The target is an N-acetyltransferase domain-containing protein, or possibly one domain of it: MKIRQARLEDLDRIVELEFENFSVEEAIPPSVFEAHLREIQTSFLVAEKEGRIMGYIEGPVGLHRHLQDQSFTEEIKDYSHEPGGYISVTCLSIAKEAQGLGLGQKLLTALKEVALEDERDGINLTCHDYLIAYYEKHGFVNEGQSQSTFAGETWYDMVWEMKK

Our starting point is an 87-residue minibinder: MSALEEFIEKHKKLKKLLIEAKERGASEKELKKHLLKMFEDMLEALAKISDKEERRRVPDLFFEFQDLYFKLLGKKKFYGFRFSINN

Predicted structure:
Amino acid sequence: MKIRQARLEDLDRIVELEFENFSVEEAIPPSVFEAHLREIQTSFLVAEKEGRIMGYIEGPVGLHRHLQDQSFTEEIKDYSHEPGGYISVTCLSIAKEAQGLGLGQKLLTALKEVALEDERDGINLTCHDYLIAYYEKHGFVNEGQSQSTFAGETWYDMVWEMKK
Amino acid sequence: MSALEEFIEKHKKLKKLLIEAKERGASEKELKKHLLKMFEDMLEALAKISDKEERRRVPDLFFEFQDLYFKLLGKKKFYGFRFSINN
């Protein structure tokens, strides 16, 4: 399994994973992924086996300690050319045929390596309460309830920092 | 009629049915059934179409339908953090 930066030609396969993994109301259009593939320069990673993408993790470098709602849109901005900042994880998606193999952990570990190499301040994400323990196991700290109300639900801001 | 042309016709018919259902006061649950049907029709069409450009048009039509669905419900679609696996 090889992990690399995503390319624009990955779009069709990423969209295929979207239709496989997410509900008809949650699915997002190819134009959003195209914008993300064009904008995110360092932190859109795919896991590939024999030329086939089996999963990906994506998120721009942002200037805020906590994830901002605009990071999920076509109006995404990537601050990877600025010093520091946080990689804001907006999606982690694994092909059903590759689930149960620890690929989510491998992609998250690879993203931490990018953050270290690029001298980021850390990684952030938001999640539901049932995922807090999962991210804590991977070194994230629960920093409380997010200001986000996506889908009218409660979300928690999780932060992984490189400097202690 | 090609698989793409068949899907385009299904899209037109389902779009009309969605609008008519909303006008007669159909529930959100009933309107979601139309969205699910359009998604199923999209997957069926994609299974039959091999041409790369034709295949791209099918998702575009689905998301046009999804946009209409949210508009008719008076709801904004929010893209949120999405996590598709358990280890």

The site has two parts. The binder's second and third helices cover the target's Phe19 and the stretch from Val24 to Pro30. The binder's tail runs alongside a target strand at Leu92, among hydrophobic side chains such as Phe72 and Tyr134. Every structure and binding effect we will see is computed, not measured.

We change the best design so far, the parent sequence, and compare each new design with it.

## Design 1: position 75

In this binder, leucine in place of Lys75 is predicted to reduce binding sharply. No reliable pose emerges. The lysine sits in a loop without steadily touching the target, so the contacts offer no explanation.

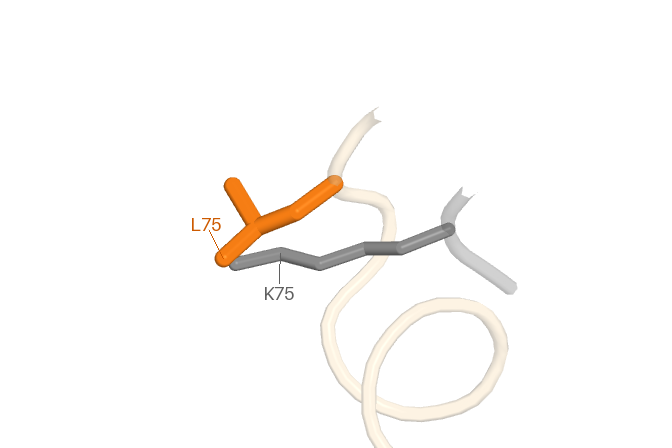
Leucine (orange) in place of Lys75 (gray), with no target residue (blue in these views) near enough to draw. Only one of the repeated predictions is pictured each time, with dashes for its possible hydrogen bonds; the discussion ignores those that don't recur across predictions.

## Design 2: positions 35, 36 and 82

Tyrosine in place of Leu35, arginine in place of Leu36 and histidine in place of Arg82 shift predicted binding very unfavorably. The model cannot place the binder with confidence. In the parent sequence, both leucines rest against the target's Val24, while Arg82, in the tail, forms a salt bridge with the target's Glu18. Histidine is shorter and mostly uncharged, a poor substitute in principle, but we cannot apportion the blame.

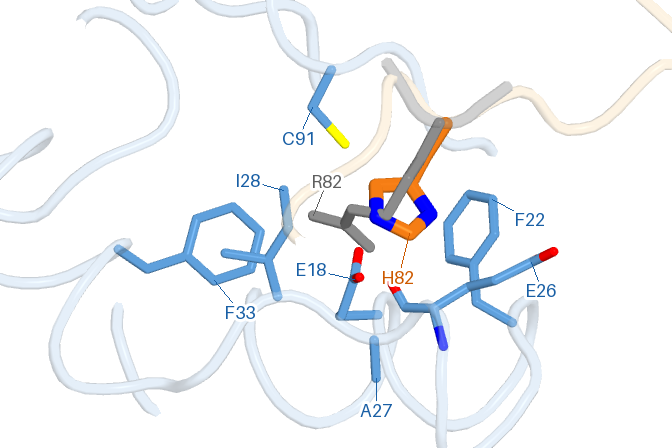
Histidine in place of Arg82, near the target's Glu18, Phe22 and Ile28.

## Design 3: positions 32, 36 and 82

Within the binding region, tyrosine in place of both Lys32 and Leu36, with lysine in place of Arg82, strongly disfavors modelled binding. Again the pose is uncertain. Tyrosine cannot reproduce the salt bridge from Lys32 to the target's Glu25, and keeping a positive charge at position 82 is not enough to rescue this combination.

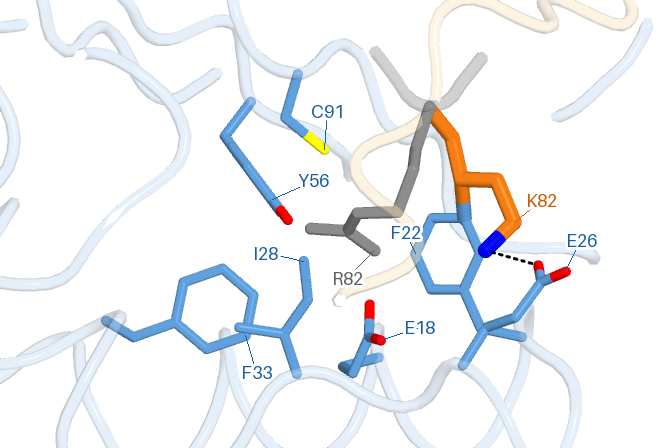
Lysine in place of Arg82, near the target's Glu18, Phe22 and Ile28.

## Design 4: positions 32, 59 and 79

What arginine in place of Lys32, aspartate in place of Pro59 and methionine in place of Tyr79 do, basically, is cut predicted binding steeply. We get no dependable complex. Pro59 lies against the target's Phe19 and Pro30, and Tyr79 against its Ile28, Pro29, Val32 and Phe72. A charge in the first patch or a lost ring in the second could be costly, though neither is tested alone.

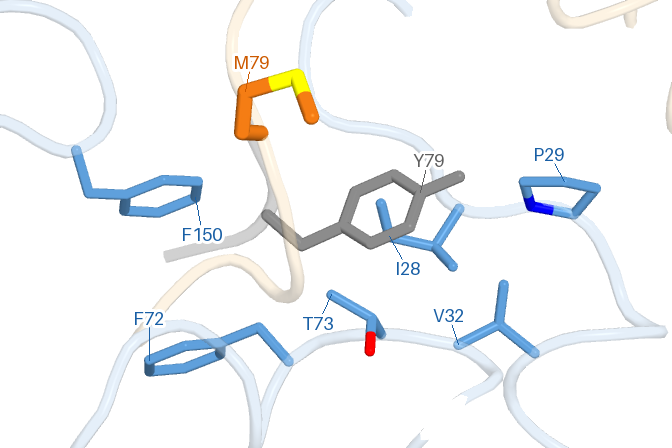
Methionine in place of Tyr79, near the target's Ile28, Pro29, Val32 and Phe72.

## Design 5: positions 14, 78 and 84

In this binder, glutamine in place of Leu14, isoleucine in place of Phe78 and asparagine in place of Ser84 do not appreciably alter predicted binding. Position 14 is away from the interface, and the isoleucine loses contact with the target's Phe150. The asparagine gives up hydrogen bonds to the target's Asn21 and Gln99 but keeps those to the backbone of Leu92 and Ile94. A new backbone bond from binder Arg82 to target Thr90 may compensate. The parent sequence stays.

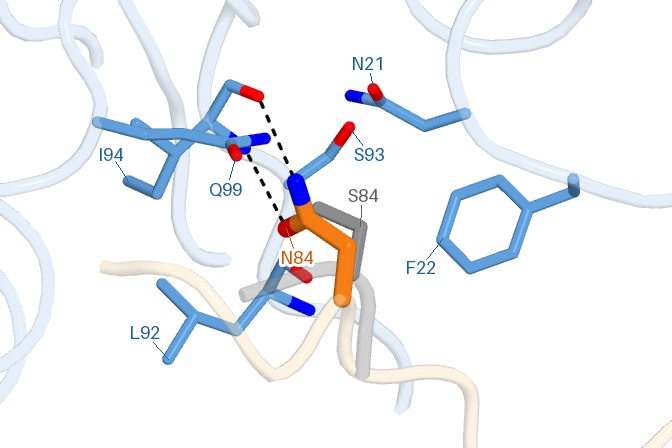
Asparagine in place of Ser84, beside the target's Asn21, Leu92 and Ile94.

## Design 6: positions 47, 66 and 75

Lysine in place of Ala47, arginine in place of Gln66 and leucine in place of Lys75, when put into the parent sequence, favorably shift predicted binding. Only position 66, on the third helix, steadily touches the target. Glutamine there hydrogen-bonds to the backbone of the target's Val24 and Ala27; arginine adds the backbone of Glu25 and lies against that residue, which the binder's Tyr69 releases.

A long, positive hydrogen-bond donor plausibly suits this acidic loop, although its effect is not isolated. Notice that Leu75, so damaging alone, is accommodated here. We carry all three replacements forward.

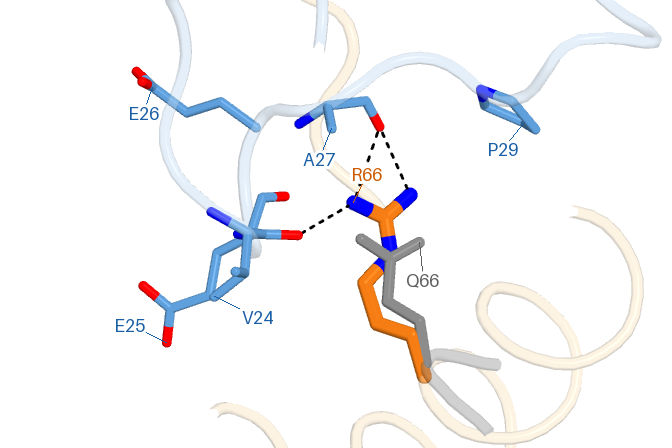
Arginine in place of Gln66, along the target's Val24, Glu25 and Ala27.

## Design 7: position 53

Lysine in place of Glu53, on the third helix, has a neutral influence on predicted binding. Neither side chain makes lasting contact with the target, which probably explains why reversing the charge matters little. We leave it behind.

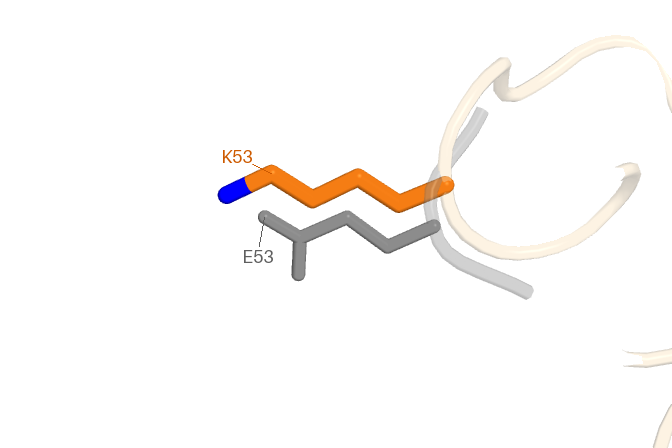
Lysine in place of Glu53, with no target residue close enough to show.

## Design 8: positions 56, 63 and 70

What histidine in place of Arg56, leucine in place of Phe63 and methionine in place of Phe70 do is greatly reduce expected binding. No trustworthy pose remains. All three sit on the third helix: Arg56 pairs with the target's Glu34, Phe63 nestles among its Phe19 and Ala27 through Pro30, and Phe70 leans on its Glu25. Any of these could matter.

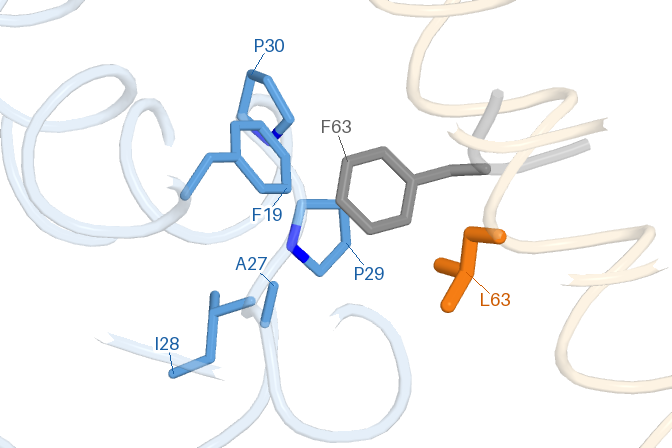
Leucine in place of Phe63, facing the target's Phe19, Ile28 and Pro30.

## Design 9: position 57

In this binder, lysine in place of Arg57 does not noticeably alter computed binding. The charge is conserved, and neither residue engages the target from this spot on the third helix. We keep the arginine.

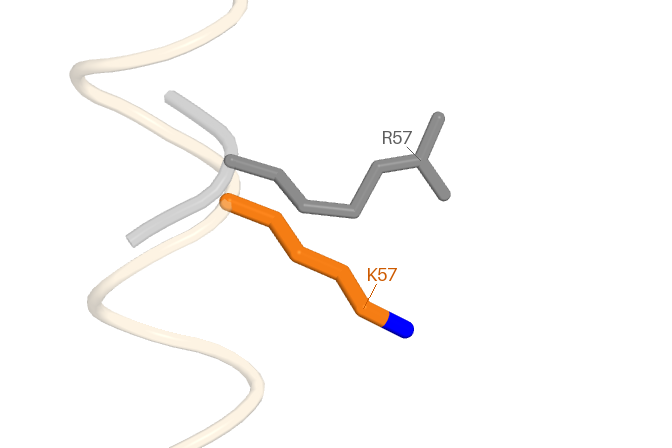
Lysine in place of Arg57, with no target residue nearby to draw.

## Design 10: position 42

Arginine in place of Met42, on the second helix, unfavorably shifts predicted binding. Both side chains touch the target's Phe19, a ring that the binder's Leu43 now leaves and its Phe62 meets. The likely cost is putting a charge where methionine supplies nonpolar packing, so Met42 stays.

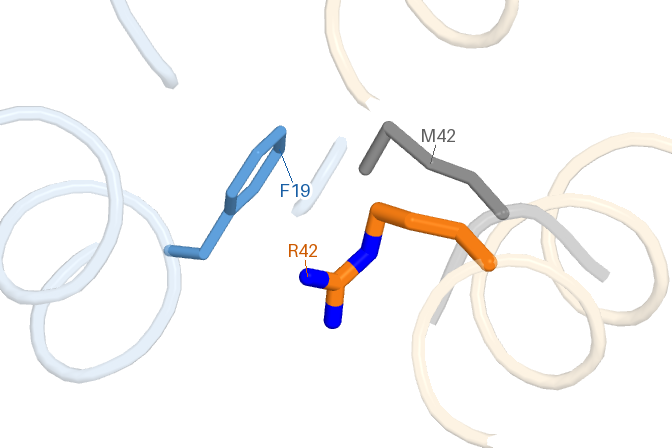
Arginine in place of Met42, against the target's Phe19.

## Design 11: position 39

Lysine in place of Phe39, within the binding region, favors binding in the model. Like phenylalanine, it reaches from the second helix to the target's Phe19 and Val24, but it also hydrogen-bonds to the backbone of Phe19. Its carbon chain seems to preserve the packing while its tip finds a polar partner, something Arg42 does not gain. Elsewhere, binder Arg55 forms a salt bridge with target Asp12. This becomes the parent sequence.

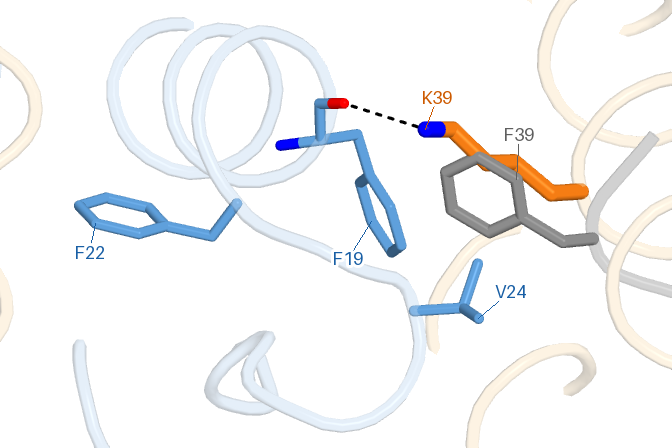
Lysine in place of Phe39, beside the target's Phe19 and Val24.

## Design 12: position 63

What leucine in place of Phe63 does on its own is reduce predicted binding drastically. The pose becomes unreliable, so this replacement could by itself account for design 8. Leucine is hydrophobic too, but it presumably cannot span the surface from the target's Phe19 to Pro30 as a broad, flat ring does.

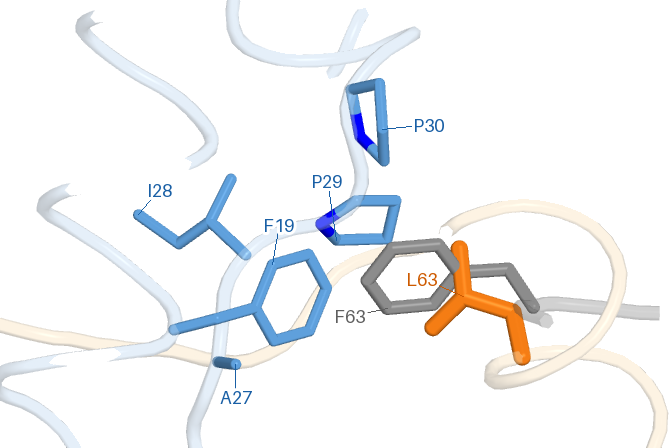
Leucine in place of Phe63, with the target's Phe19 and Ala27 through Pro30.

## Design 13: position 78

In this binder, tyrosine in place of Phe78 makes no real difference to predicted binding. Either ring in this tail position lies against the target's Phe150 and Ala151, and the hydroxyl adds no hydrogen bond. We retain phenylalanine.

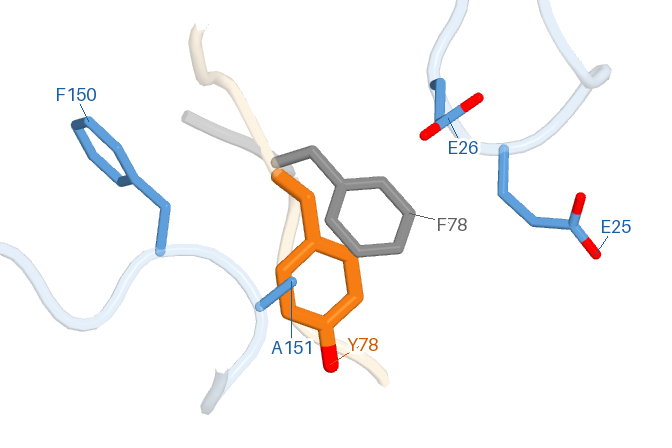
Tyrosine in place of Phe78, next to the target's Phe150 and Ala151.

## Design 14: position 81

Leucine in place of Phe81, in the tail, leaves predicted binding about where it was. It loses the target's Val89 and Thr90 but still meets Phe72, Thr126 and Trp155. Here a smaller hydrophobic side chain apparently suffices. The parent sequence is unchanged.

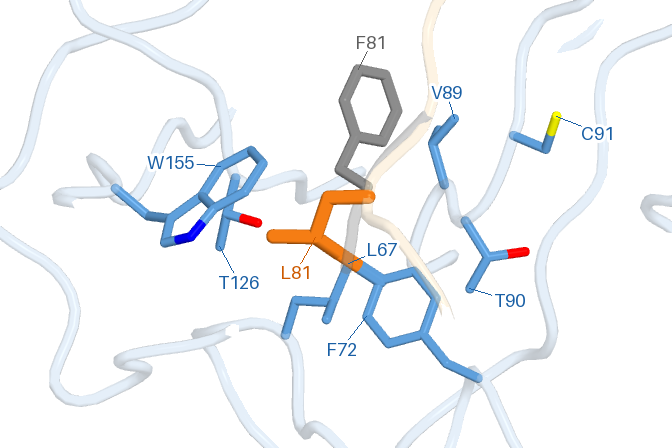
Leucine in place of Phe81, among the target's Phe72, Thr126 and Trp155.

## Design 15: position 36

Phenylalanine in place of Leu36, within the binding region, disfavors predicted binding. It touches the target's Val24 just as leucine does, while binder Phe70 loses contact with target Glu25. The extra bulk may disturb neighboring packing without gaining a partner, and we keep the leucine.

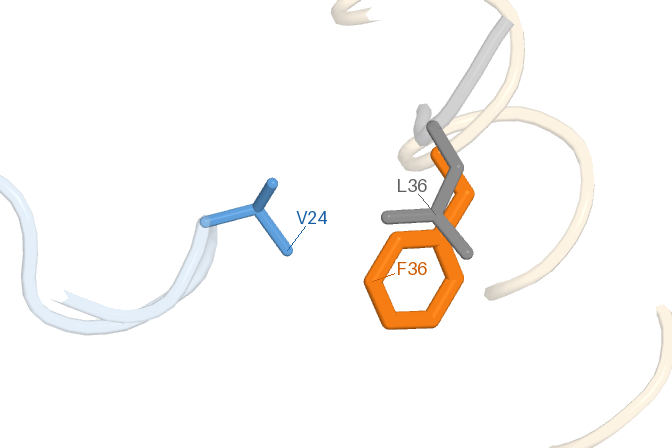
Phenylalanine in place of Leu36, against the target's Val24.

## Design 16: position 85

What threonine in place of Ile85 does, basically, is leave expected binding as it was. The isoleucine, near the tail's end, only grazes target residues such as Ile94 and Tyr134, so there is probably little to lose. Threonine makes no steady contact, while binder Asn86 gains a hydrogen bond to target Gln99. We do not adopt it.

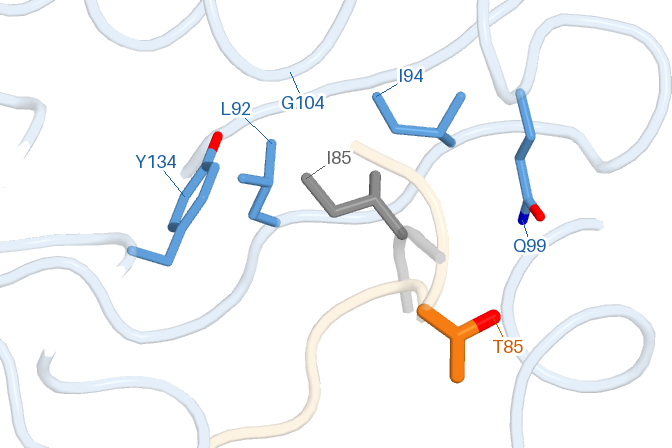
Threonine in place of Ile85, near the target's Ile94, Gln99 and Tyr134.

## Design 17: position 59

In this binder, alanine in place of Pro59 is predicted to boost binding. Proline presses on the target's Val15 and Pro30, whereas alanine merely brushes them and Phe19. However, the binder's Lys52 and Arg55 now settle against the target's Asp12. Since proline interrupts a helix's backbone hydrogen bonding, alanine may let the third helix sit better. We carry it forward.

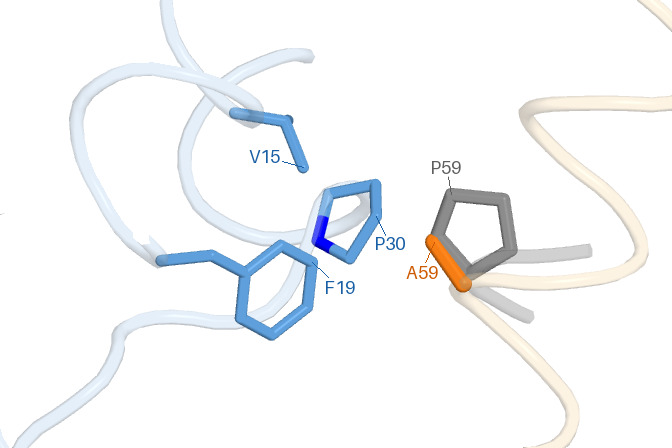
Alanine in place of Pro59, near the target's Val15, Phe19 and Pro30.

## Design 18: positions 55, 81 and 82

Lysine in place of Arg55, glycine in place of Phe81 and isoleucine in place of Arg82 shift predicted binding very unfavorably. The binder moves. Position 55 loses its salt bridges to the target's Asp12 and Glu16, and glycine has no side chain to fill the hydrophobic pocket. Position 82 loses both its salt bridge to the target's Glu18 and its backbone bond to Leu92. We cannot separate these costs.

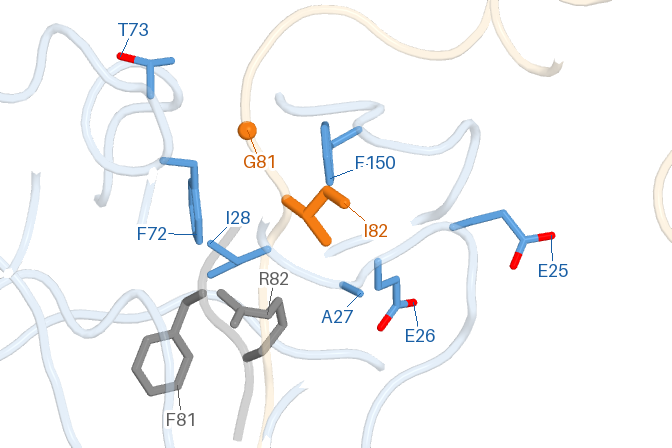
Isoleucine in place of Arg82 and glycine in place of Phe81, with the old binder laid onto the new pose, near the target's Glu26, Phe72 and Phe150.

## The resulting binder

The best overall is design 17, which carries Lys39, Lys47, Ala59, Arg66 and Leu75. Its interface is modelled with confidence, and its predicted binding is far better than at the start.

Here is its sequence: MSALEEFIEKHKKLKKLLIEAKERGASEKELKKHLLKMKEDMLEALKKISDKEERRRVADLFFEFRDLYFKLLGLKKFYGFRFSINN

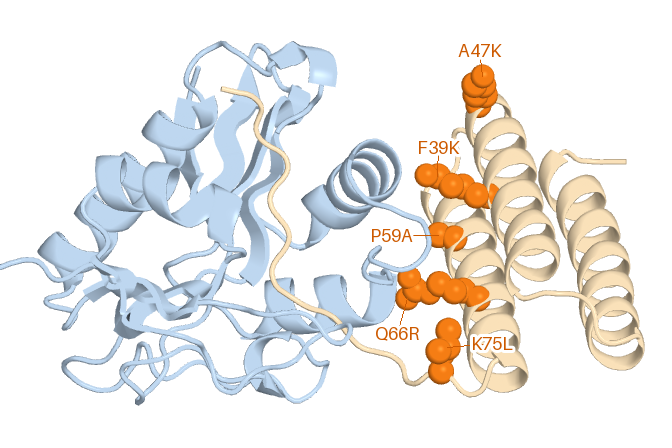
The final complex, with the target pale blue, the binder pale orange and side chains that differ from the start as orange spheres.

So what does this target want? Around its Phe19, Val24 and Pro30, the predictions favor a binder with an aromatic ring at 63, methionine at 42, leucine at 36 and alanine at 59. They also favor long, positive side chains that can reach target backbone: lysine at 39 and, less certainly, arginine at 66.

The favored design meets the target's acidic residues with Lys32, Arg55, Arg56 and Arg82, though none is tested alone. Its tail pairs with the target's Leu92 backbone through positions 82 and 84 and packs through Tyr79, Phe81 and Phe83. Leucine also serves at 81, and positions 53, 57, 78 and 85 tolerate the replacements tried.

The predictions argue against leucine at 63, arginine at 42, phenylalanine at 36 and leucine at 75 alone in the starting sequence. They also counsel caution with Arg82, since every combination that replaces it fares far worse.